Scientist: The target is a transposase family protein from Cyanophyceae: MMESHLTELLELPDVSVIGYSKIEDSICLHLELKNVGINCPHCQYYITEINQNRPVLIRDLSVFGKVVYLRVPRRQFYCSKCQHYSTERWEWIDWQRRHTQRYEENIFERIKGSSIEKVAIEEGLSFDETEGIFNHVSRRHLKKNWQPVSRISIDEIAMRKGHKSFKTVVSDLSGRKLIDVIDGHTHSYNR

The starting minibinder is: MKYSLEGMSGRYAYMLLVLYKQEMKEDGDYDLEELKELLKYAKSRGEKYDFTKIEEFIKEIEQ

Backbone model:
């Protein structure tokens, strides 16, 4: 059983499962992308010329007690109209992450009910990798739900010792307007 | 190196090794230095995995 059933169970947009590998206690699903081209992010011209395809390995939610990875094509397109190269992005994997958004959300929720160390052991991740997931998801949630009333909670979550960049920005607010710290997207609010 | 090794788990590194070896065999497009660096990293993680087939593959290419 291959394409249609696994694709349906996966529930990711615009992909198909074209094969799989079982490697030790892990499964790797081999994906293809349904889109043939992209709109050039620079000039919006529709392009299909692929300069490179360098698949990436992305961790996803476990299935039947097995660790699941996705082998995802990552194509770099060439736009002949504006002569730029553009690497495609996906709505379900944040830029430069090695995990799906849903995997990272799951880890975040489990950490809240447990600990980074315990979840890291359960998932076969390093402590640093697991902490990195927690911090990444925390920043994404802050960008979506930033409010003056929530600032105290943000300070407690983001101001743990060892997370200096976020602490430095917040600690510089001395009776001034709060500046939204957003990774790639800016959301403004006033106090 | 095409992948950052920082924070990469031993399981992830082993998965990459197995899949990368298969891609190199199928496509004939090699970055042997990258494969050797990844192997060194994966072994340093103290993982229980058997690297013999990957080591044999590297020896075959170097000849």
């Amino acid at each position: 059983m291959m394409e249609s059933h696994l694709t349906e169970l996966l529930e990711l947009p615009d992909v198909s499962v074209i094969g799989y590998s079982k490697i030790e206690d892990s499964i790797c699903l081999h994906l293809e992308l349904k889109n043939v081209g992209i709109n050039c992010p620079h000039c919006q011209y529709y392009i299909t010329e692929i300069n490179q395809n360098r698949p990436v390995l992305i961790r996803d939610l476990s299935v039947f007690g097995k660790v699941v990875y996705l082998r995802v094509p990552r194509r770099q397109f060439y736009c002949s109209k504006c002569q730029h190269y553009s690497t495609e992005r996906w709505e379900w994997i944040d830029w430069q992450r090695r995990h799906t958004q849903r995997y990272e959300e799951n880890i975040f929720e489990r950490i809240k009910g447990s600990s980074i160390e315990k979840v890291a052991i359960e998932e076969g991740l390093s402590f640093d990798e697991t902490e990195g997931i927690f911090n990444h998801v925390s920043r994404r949630h802050l960008k979506k739900n930033w409010q003056p009333v929530s600032r105290i909670s943000i300070d407690e979550i983001a101001m743990r010792k060892g997370h200096k960049s976020f602490k430095t920005v917040v600690s510089d607010l001395s009776g001034r307007k709060l500046i939204d710290v957003i990774d790639g997207h800016t959301h403004s609010y006033n106090r | 190196m095409k992948y950052s090794l920082e924070g990469m788990s031993g399981r992830y590194a082993y998965m990459l090794l197995v899949l990368y070896k298969q891609e190199m065999k199928e496509d004939g497009d090699y970055d042997l230095e990258e494969l050797k660096e990844l192997l060194k990293y994966a072994k340093s993680r103290g993982e229980k995995y058997d690297f013999t087939k990957i080591e044999e593959f590297i020896k075959e290419i170097e000849q």

Colleague: All structures and effects on binding here are computed predictions, not measurements.

Scientist: What does Leu19Met do in the binder's first helix?

Colleague: Predicted binding is improved, and this design becomes the template. Leucine touches target Ile23, Cys28 and Leu57, whereas methionine keeps Leu57 and trades the others for Val56 and Arg71. Its longer, flexible chain may fit this strand surface better.

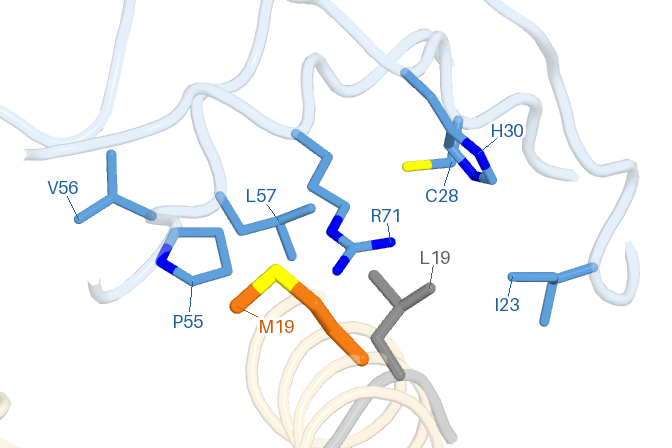
Leu19Met, with the old side chain gray, the new one orange, and target residues including Val56, Leu57 and Arg71 blue. Throughout, dashed lines are the polar contacts of just the one model drawn; the text goes by what most predictions agree on, which may be fewer bonds.

Scientist: And Tyr14Met/Lys48Val, in that helix and a loop?

Colleague: Computed binding goes down. Methionine gives up tyrosine's contacts with target Ile23 and Glu24, and valine cannot form lysine's salt bridge to target Asp25. Either loss could matter.

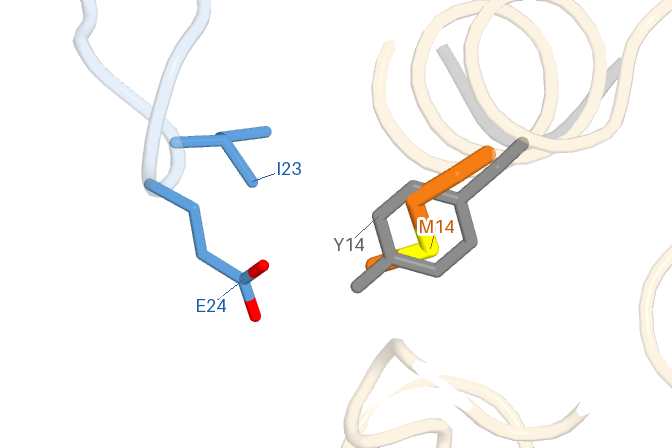
Tyr14Met beside target Ile23 and Glu24.

Scientist: What about Tyr12His, also in the first helix?

Colleague: Computed binding goes up, so histidine joins the template. Both rings hydrogen-bond to the target's Leu57 backbone and rest against its Leu57, Tyr69 and Arg98, so the contacts don't explain the gain.

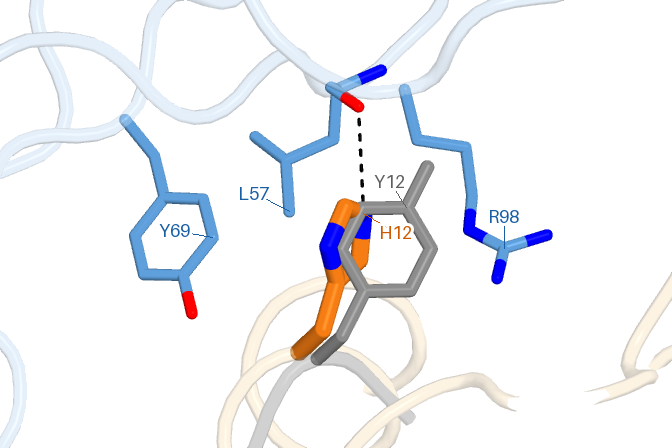
Tyr12His among target Leu57, Tyr69 and Arg98.

Scientist: Does Glu6Asp, in the opening loop, matter?

Colleague: Predicted binding is essentially unchanged, and the template keeps glutamate. Either residue hydrogen-bonds to target Arg98 through its own backbone, which may make side-chain length unimportant.

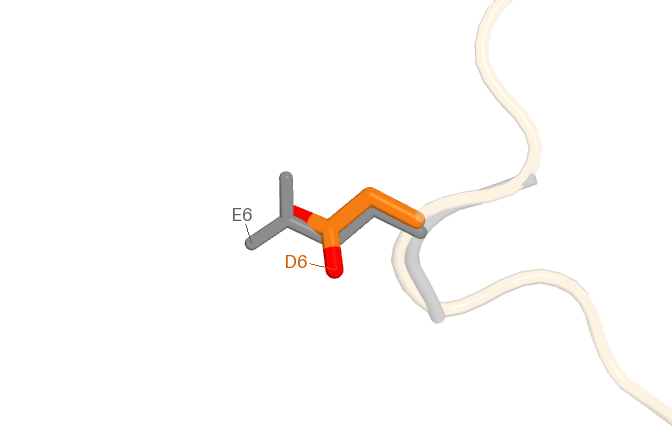
Glu6Asp, with no target residue near enough to draw.

Scientist: How does Tyr3Arg/Arg11Val/Leu16Phe/Glu23Asn fare?

Colleague: Predicted binding is greatly reduced, and the binder cannot be placed reliably. In the template, binder Arg11 and Glu23 form salt bridges to target Asp25 and Arg71, while binder Leu16 and, faintly, Tyr3 touch target Leu57. Removing both bridges could be costly, but no replacement can be blamed alone.

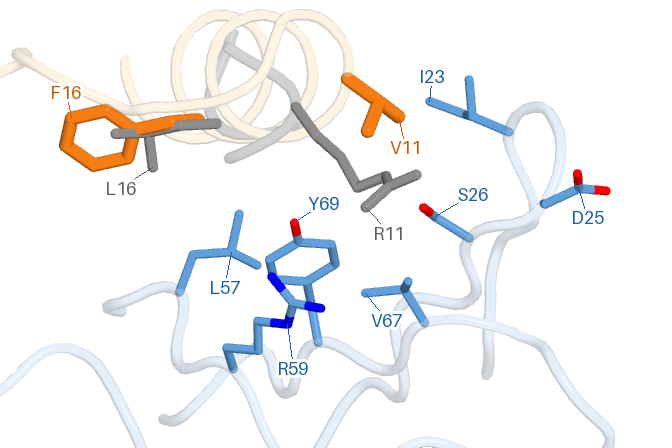
Arg11Val/Leu16Phe with target Asp25, Leu57, Val67 and Tyr69.

Scientist: And Met8Glu/Tyr14Gln/Met15Gln/Glu23Val?

Colleague: Computed binding goes down sharply, again leaving the binding geometry uncertain. The template's Met8 lies against target Arg98, and its Tyr14 and Met15 cover target Ile23. Polar replacements plausibly weaken that packing, and valine cannot pair with target Arg71.

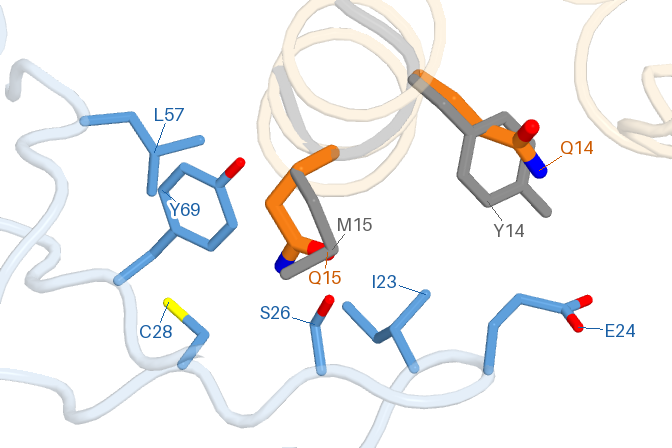
Tyr14Gln/Met15Gln laid onto the template's pose, near target Ile23, Ser26 and Tyr69.

Scientist: What happens with Gly7Asp/Glu23His?

Colleague: Predicted binding holds about level, so the template stays. Where glycine only brushes the target, aspartate makes a backbone hydrogen bond to target Arg98 but sits by its acidic Asp128 and Glu129. Histidine meets target Pro55, and binder Glu26 takes over the bridge to target Arg71, perhaps compensating.

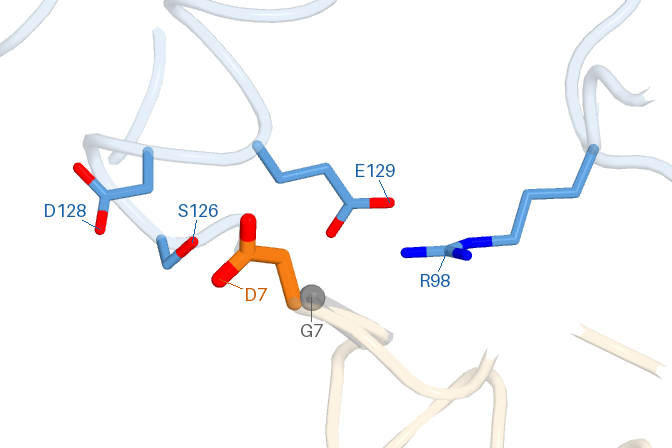
Gly7Asp near target Arg98, Asp128 and Glu129.

Scientist: What about Met15Tyr/Glu23Ile, both in the first helix?

Colleague: There is a large drop in computed binding. Methionine touches target Ile23, Ser26 and Tyr69, but tyrosine keeps only Ile23. Isoleucine meets target Pro55 and Arg71 without a salt bridge. Binder Arg11 and Val18 also lose packing, suggesting that the bulky ring may displace the helix.

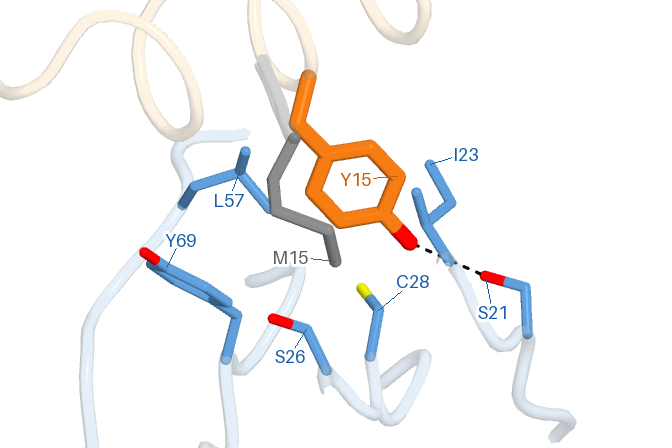
Met15Tyr with target Ile23, Ser26 and Tyr69.

Scientist: And Gly7Asp alone?

Colleague: Predicted binding is about the same, and glycine stays. Aspartate adds contact with target Asp128 and Glu129, but repulsion between like charges may cancel any benefit.

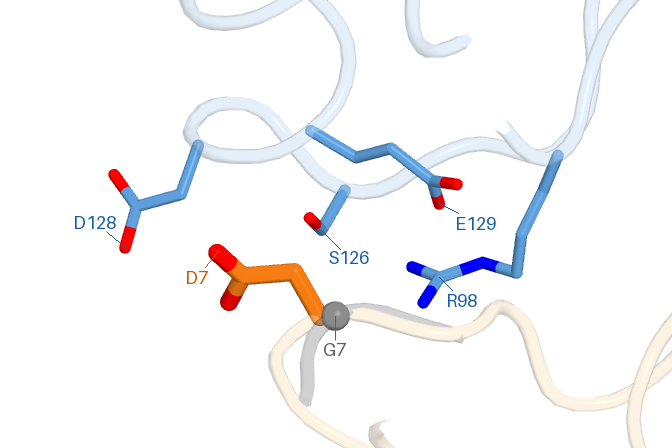
Gly7Asp beside target Ser126, Asp128 and Glu129.

Scientist: What does Tyr3Asp/Leu16Val do?

Colleague: It reduces predicted binding. Aspartate exchanges tyrosine's slight contact with target Val56 and Leu57 for a salt bridge to target Arg74, and valine still reaches Leu57. The new bridge apparently cannot make up for the smaller side chains.

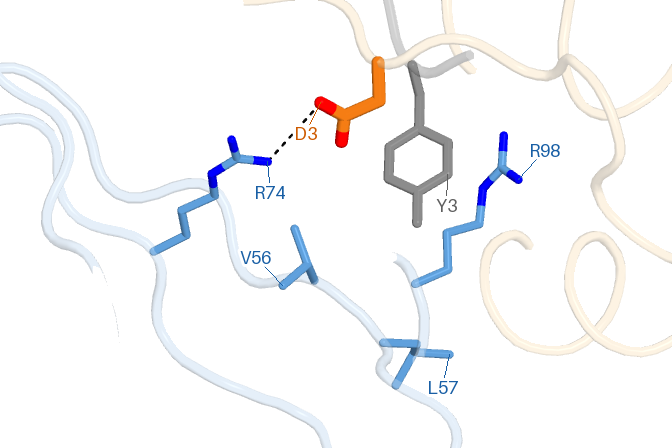
Tyr3Asp with target Val56, Leu57 and Arg74.

Scientist: How about Lys2Arg/Ser4Asn/Tyr14Phe/Glu23His?

Colleague: Predicted binding is improved, and all four enter the template. Unlike lysine, arginine engages the target, its backbone bonding to target Arg74, although it lies against the like-charged Arg54 there. Asparagine keeps serine's backbone bond to target Arg98, phenylalanine largely withdraws from target Ile23, and histidine meets target Pro55 as binder Glu26 again bridges to target Arg71. Binder Tyr3 and Gly7 gain hydrogen bonds too. A better-anchored loop may explain the result, but no replacement earns sole credit.

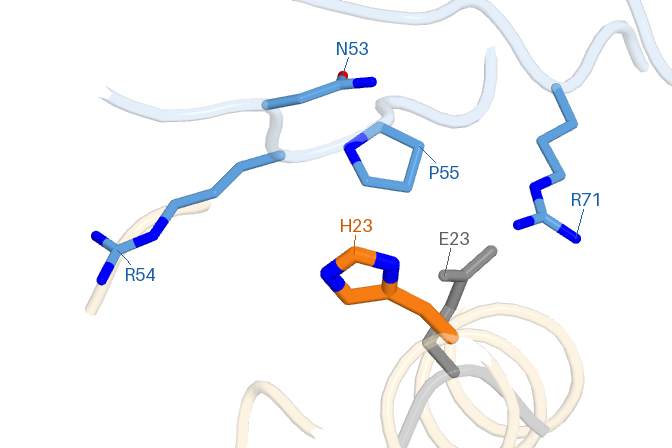
Glu23His near target Pro55 and Arg71.

Scientist: And Gly7Ser/Arg11Gln/Met15Glu/His23Glu?

Colleague: Computed binding goes down. Serine retains the backbone bond to target Arg98, and binder Glu23 regains its bridge to target Arg71. However, glutamine offers target Asp25 a hydrogen bond in place of a salt bridge, and binder Glu15 bonds to target Ser26 while leaving target Ile23. Added polar contacts seem a poor substitute for that charge pair and hydrophobic cover.

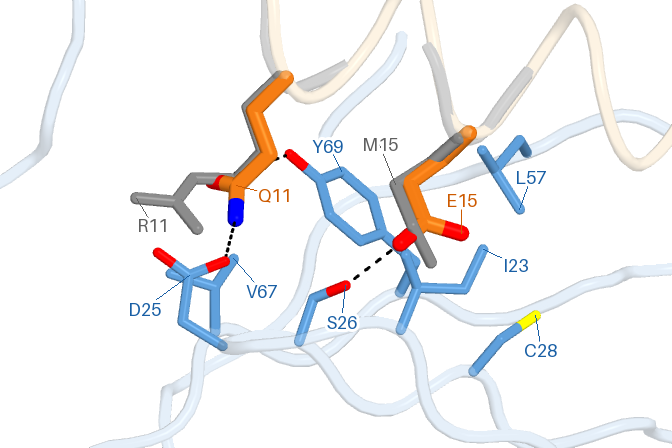
Arg11Gln/Met15Glu with target Ile23, Asp25, Ser26 and Tyr69.

Scientist: What about Leu16Phe by itself?

Colleague: Predicted binding is reduced. Like leucine, the ring touches target Leu57, but binder Tyr3 loses target Val56 and binder Gly7 loses its bond to target Arg98. The extra bulk may shift the opening loop.

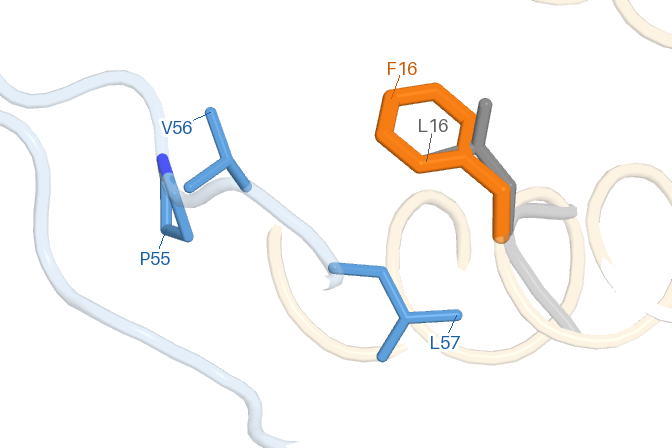
Leu16Phe beside target Pro55, Val56 and Leu57.

Scientist: What comes of Met8His/Arg11Ala/Leu16Val/Asp29Gln?

Colleague: Computed binding falls steeply, with no dependable placement of the binder. The template's Arg11 and Asp29 pair with target Asp25 and Arg54, and both replacements are uncharged. Packing against target Arg98 and Leu57 may also suffer, so the cause cannot be isolated.

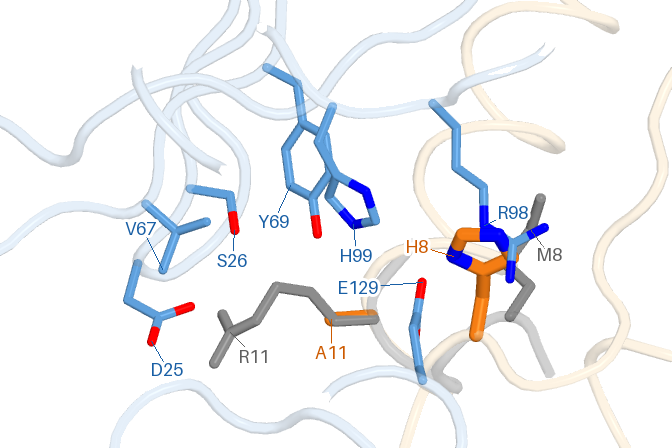
Met8His/Arg11Ala laid onto the template's pose, near target Asp25, Tyr69 and Arg98.

Scientist: And Arg2Asn/Ser9Val, in the opening loop?

Colleague: Computed binding goes up, making this the template. Asparagine preserves the backbone bond to target Arg74 without putting a positive charge beside target Arg54. Serine only grazes the target, whereas valine settles against its Leu125 and Ser126. Binder His23 and Asp29 gain hydrogen bonds to the target's Asn53 backbone, though binder Gly7 loses its bond to target Arg98. Less repulsion, added packing or both could be responsible.

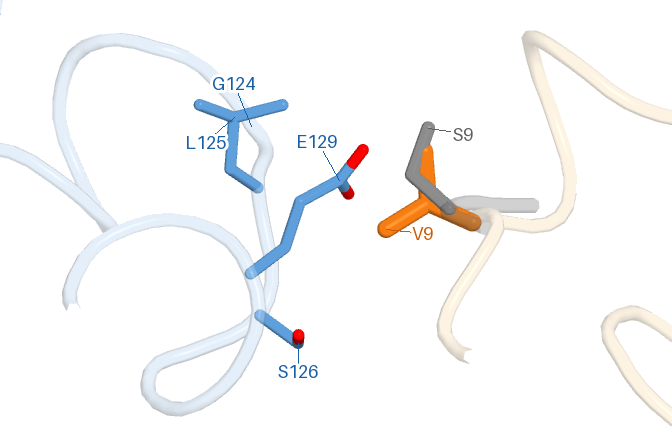
Ser9Val with target Gly124, Leu125, Ser126 and Glu129.

Scientist: What does Met15Ala do?

Colleague: Predicted binding is reduced. Alanine still touches target Ile23 and Tyr69 but no longer reaches Ser26, and binder Tyr30 loses its bond to target Arg54. Binder Phe14 and Tyr49 pick up contacts with target Glu24, but these seemingly cannot replace methionine's fuller packing.

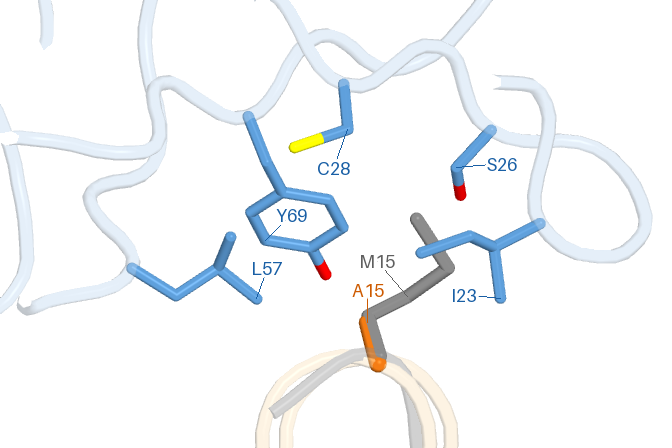
Met15Ala among target Ile23, Ser26 and Tyr69.

Scientist: Which design is best overall?

Colleague: The one carrying Lys2Asn/Ser4Asn/Ser9Val/Tyr12His/Tyr14Phe/Leu19Met/Glu23His. Its predicted binding is greatly improved over the start, and its interface is confidently modelled: MNYNLEGMVGRHAFMLLVMYKQHMKEDGDYDLEELKELLKYAKSRGEKYDFTKIEEFIKEIEQ

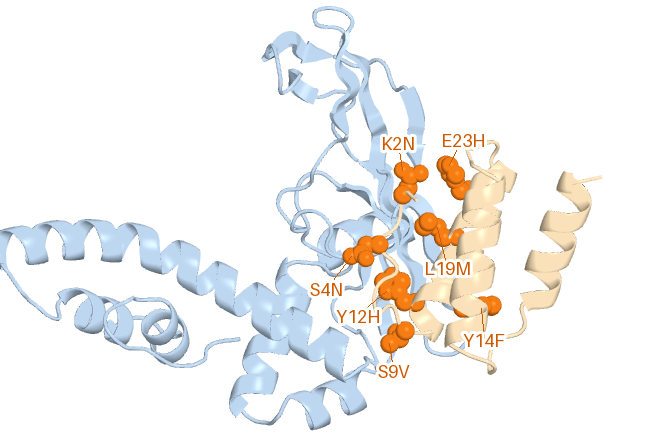
The final complex, with the target pale blue, the binder pale orange, and side chains differing from the start as orange spheres.

Scientist: So what does this target want from a binder?

Colleague: The predictions favor a helix laying medium-sized hydrophobic side chains, binder Met15, Leu16 and Met19, across target Ile23, Leu57 and Tyr69, with histidine preferred over tyrosine at binder position 12. Around that patch, binder Arg11 pairs with target Asp25, binder Glu26 with target Arg71, and binder Asp29 and Glu34 with target Arg54. The opening loop adds backbone bonds to target Arg74 and Arg98, plus nonpolar contact from binder Met8 and Val9.

They disfavor shrinking binder Met15 or enlarging Leu16. Designs that make position 15 polar or aromatic, or remove binder Arg11, also lose predicted binding, though always alongside other replacements. Positive charge beside target Arg54 is probably best avoided too.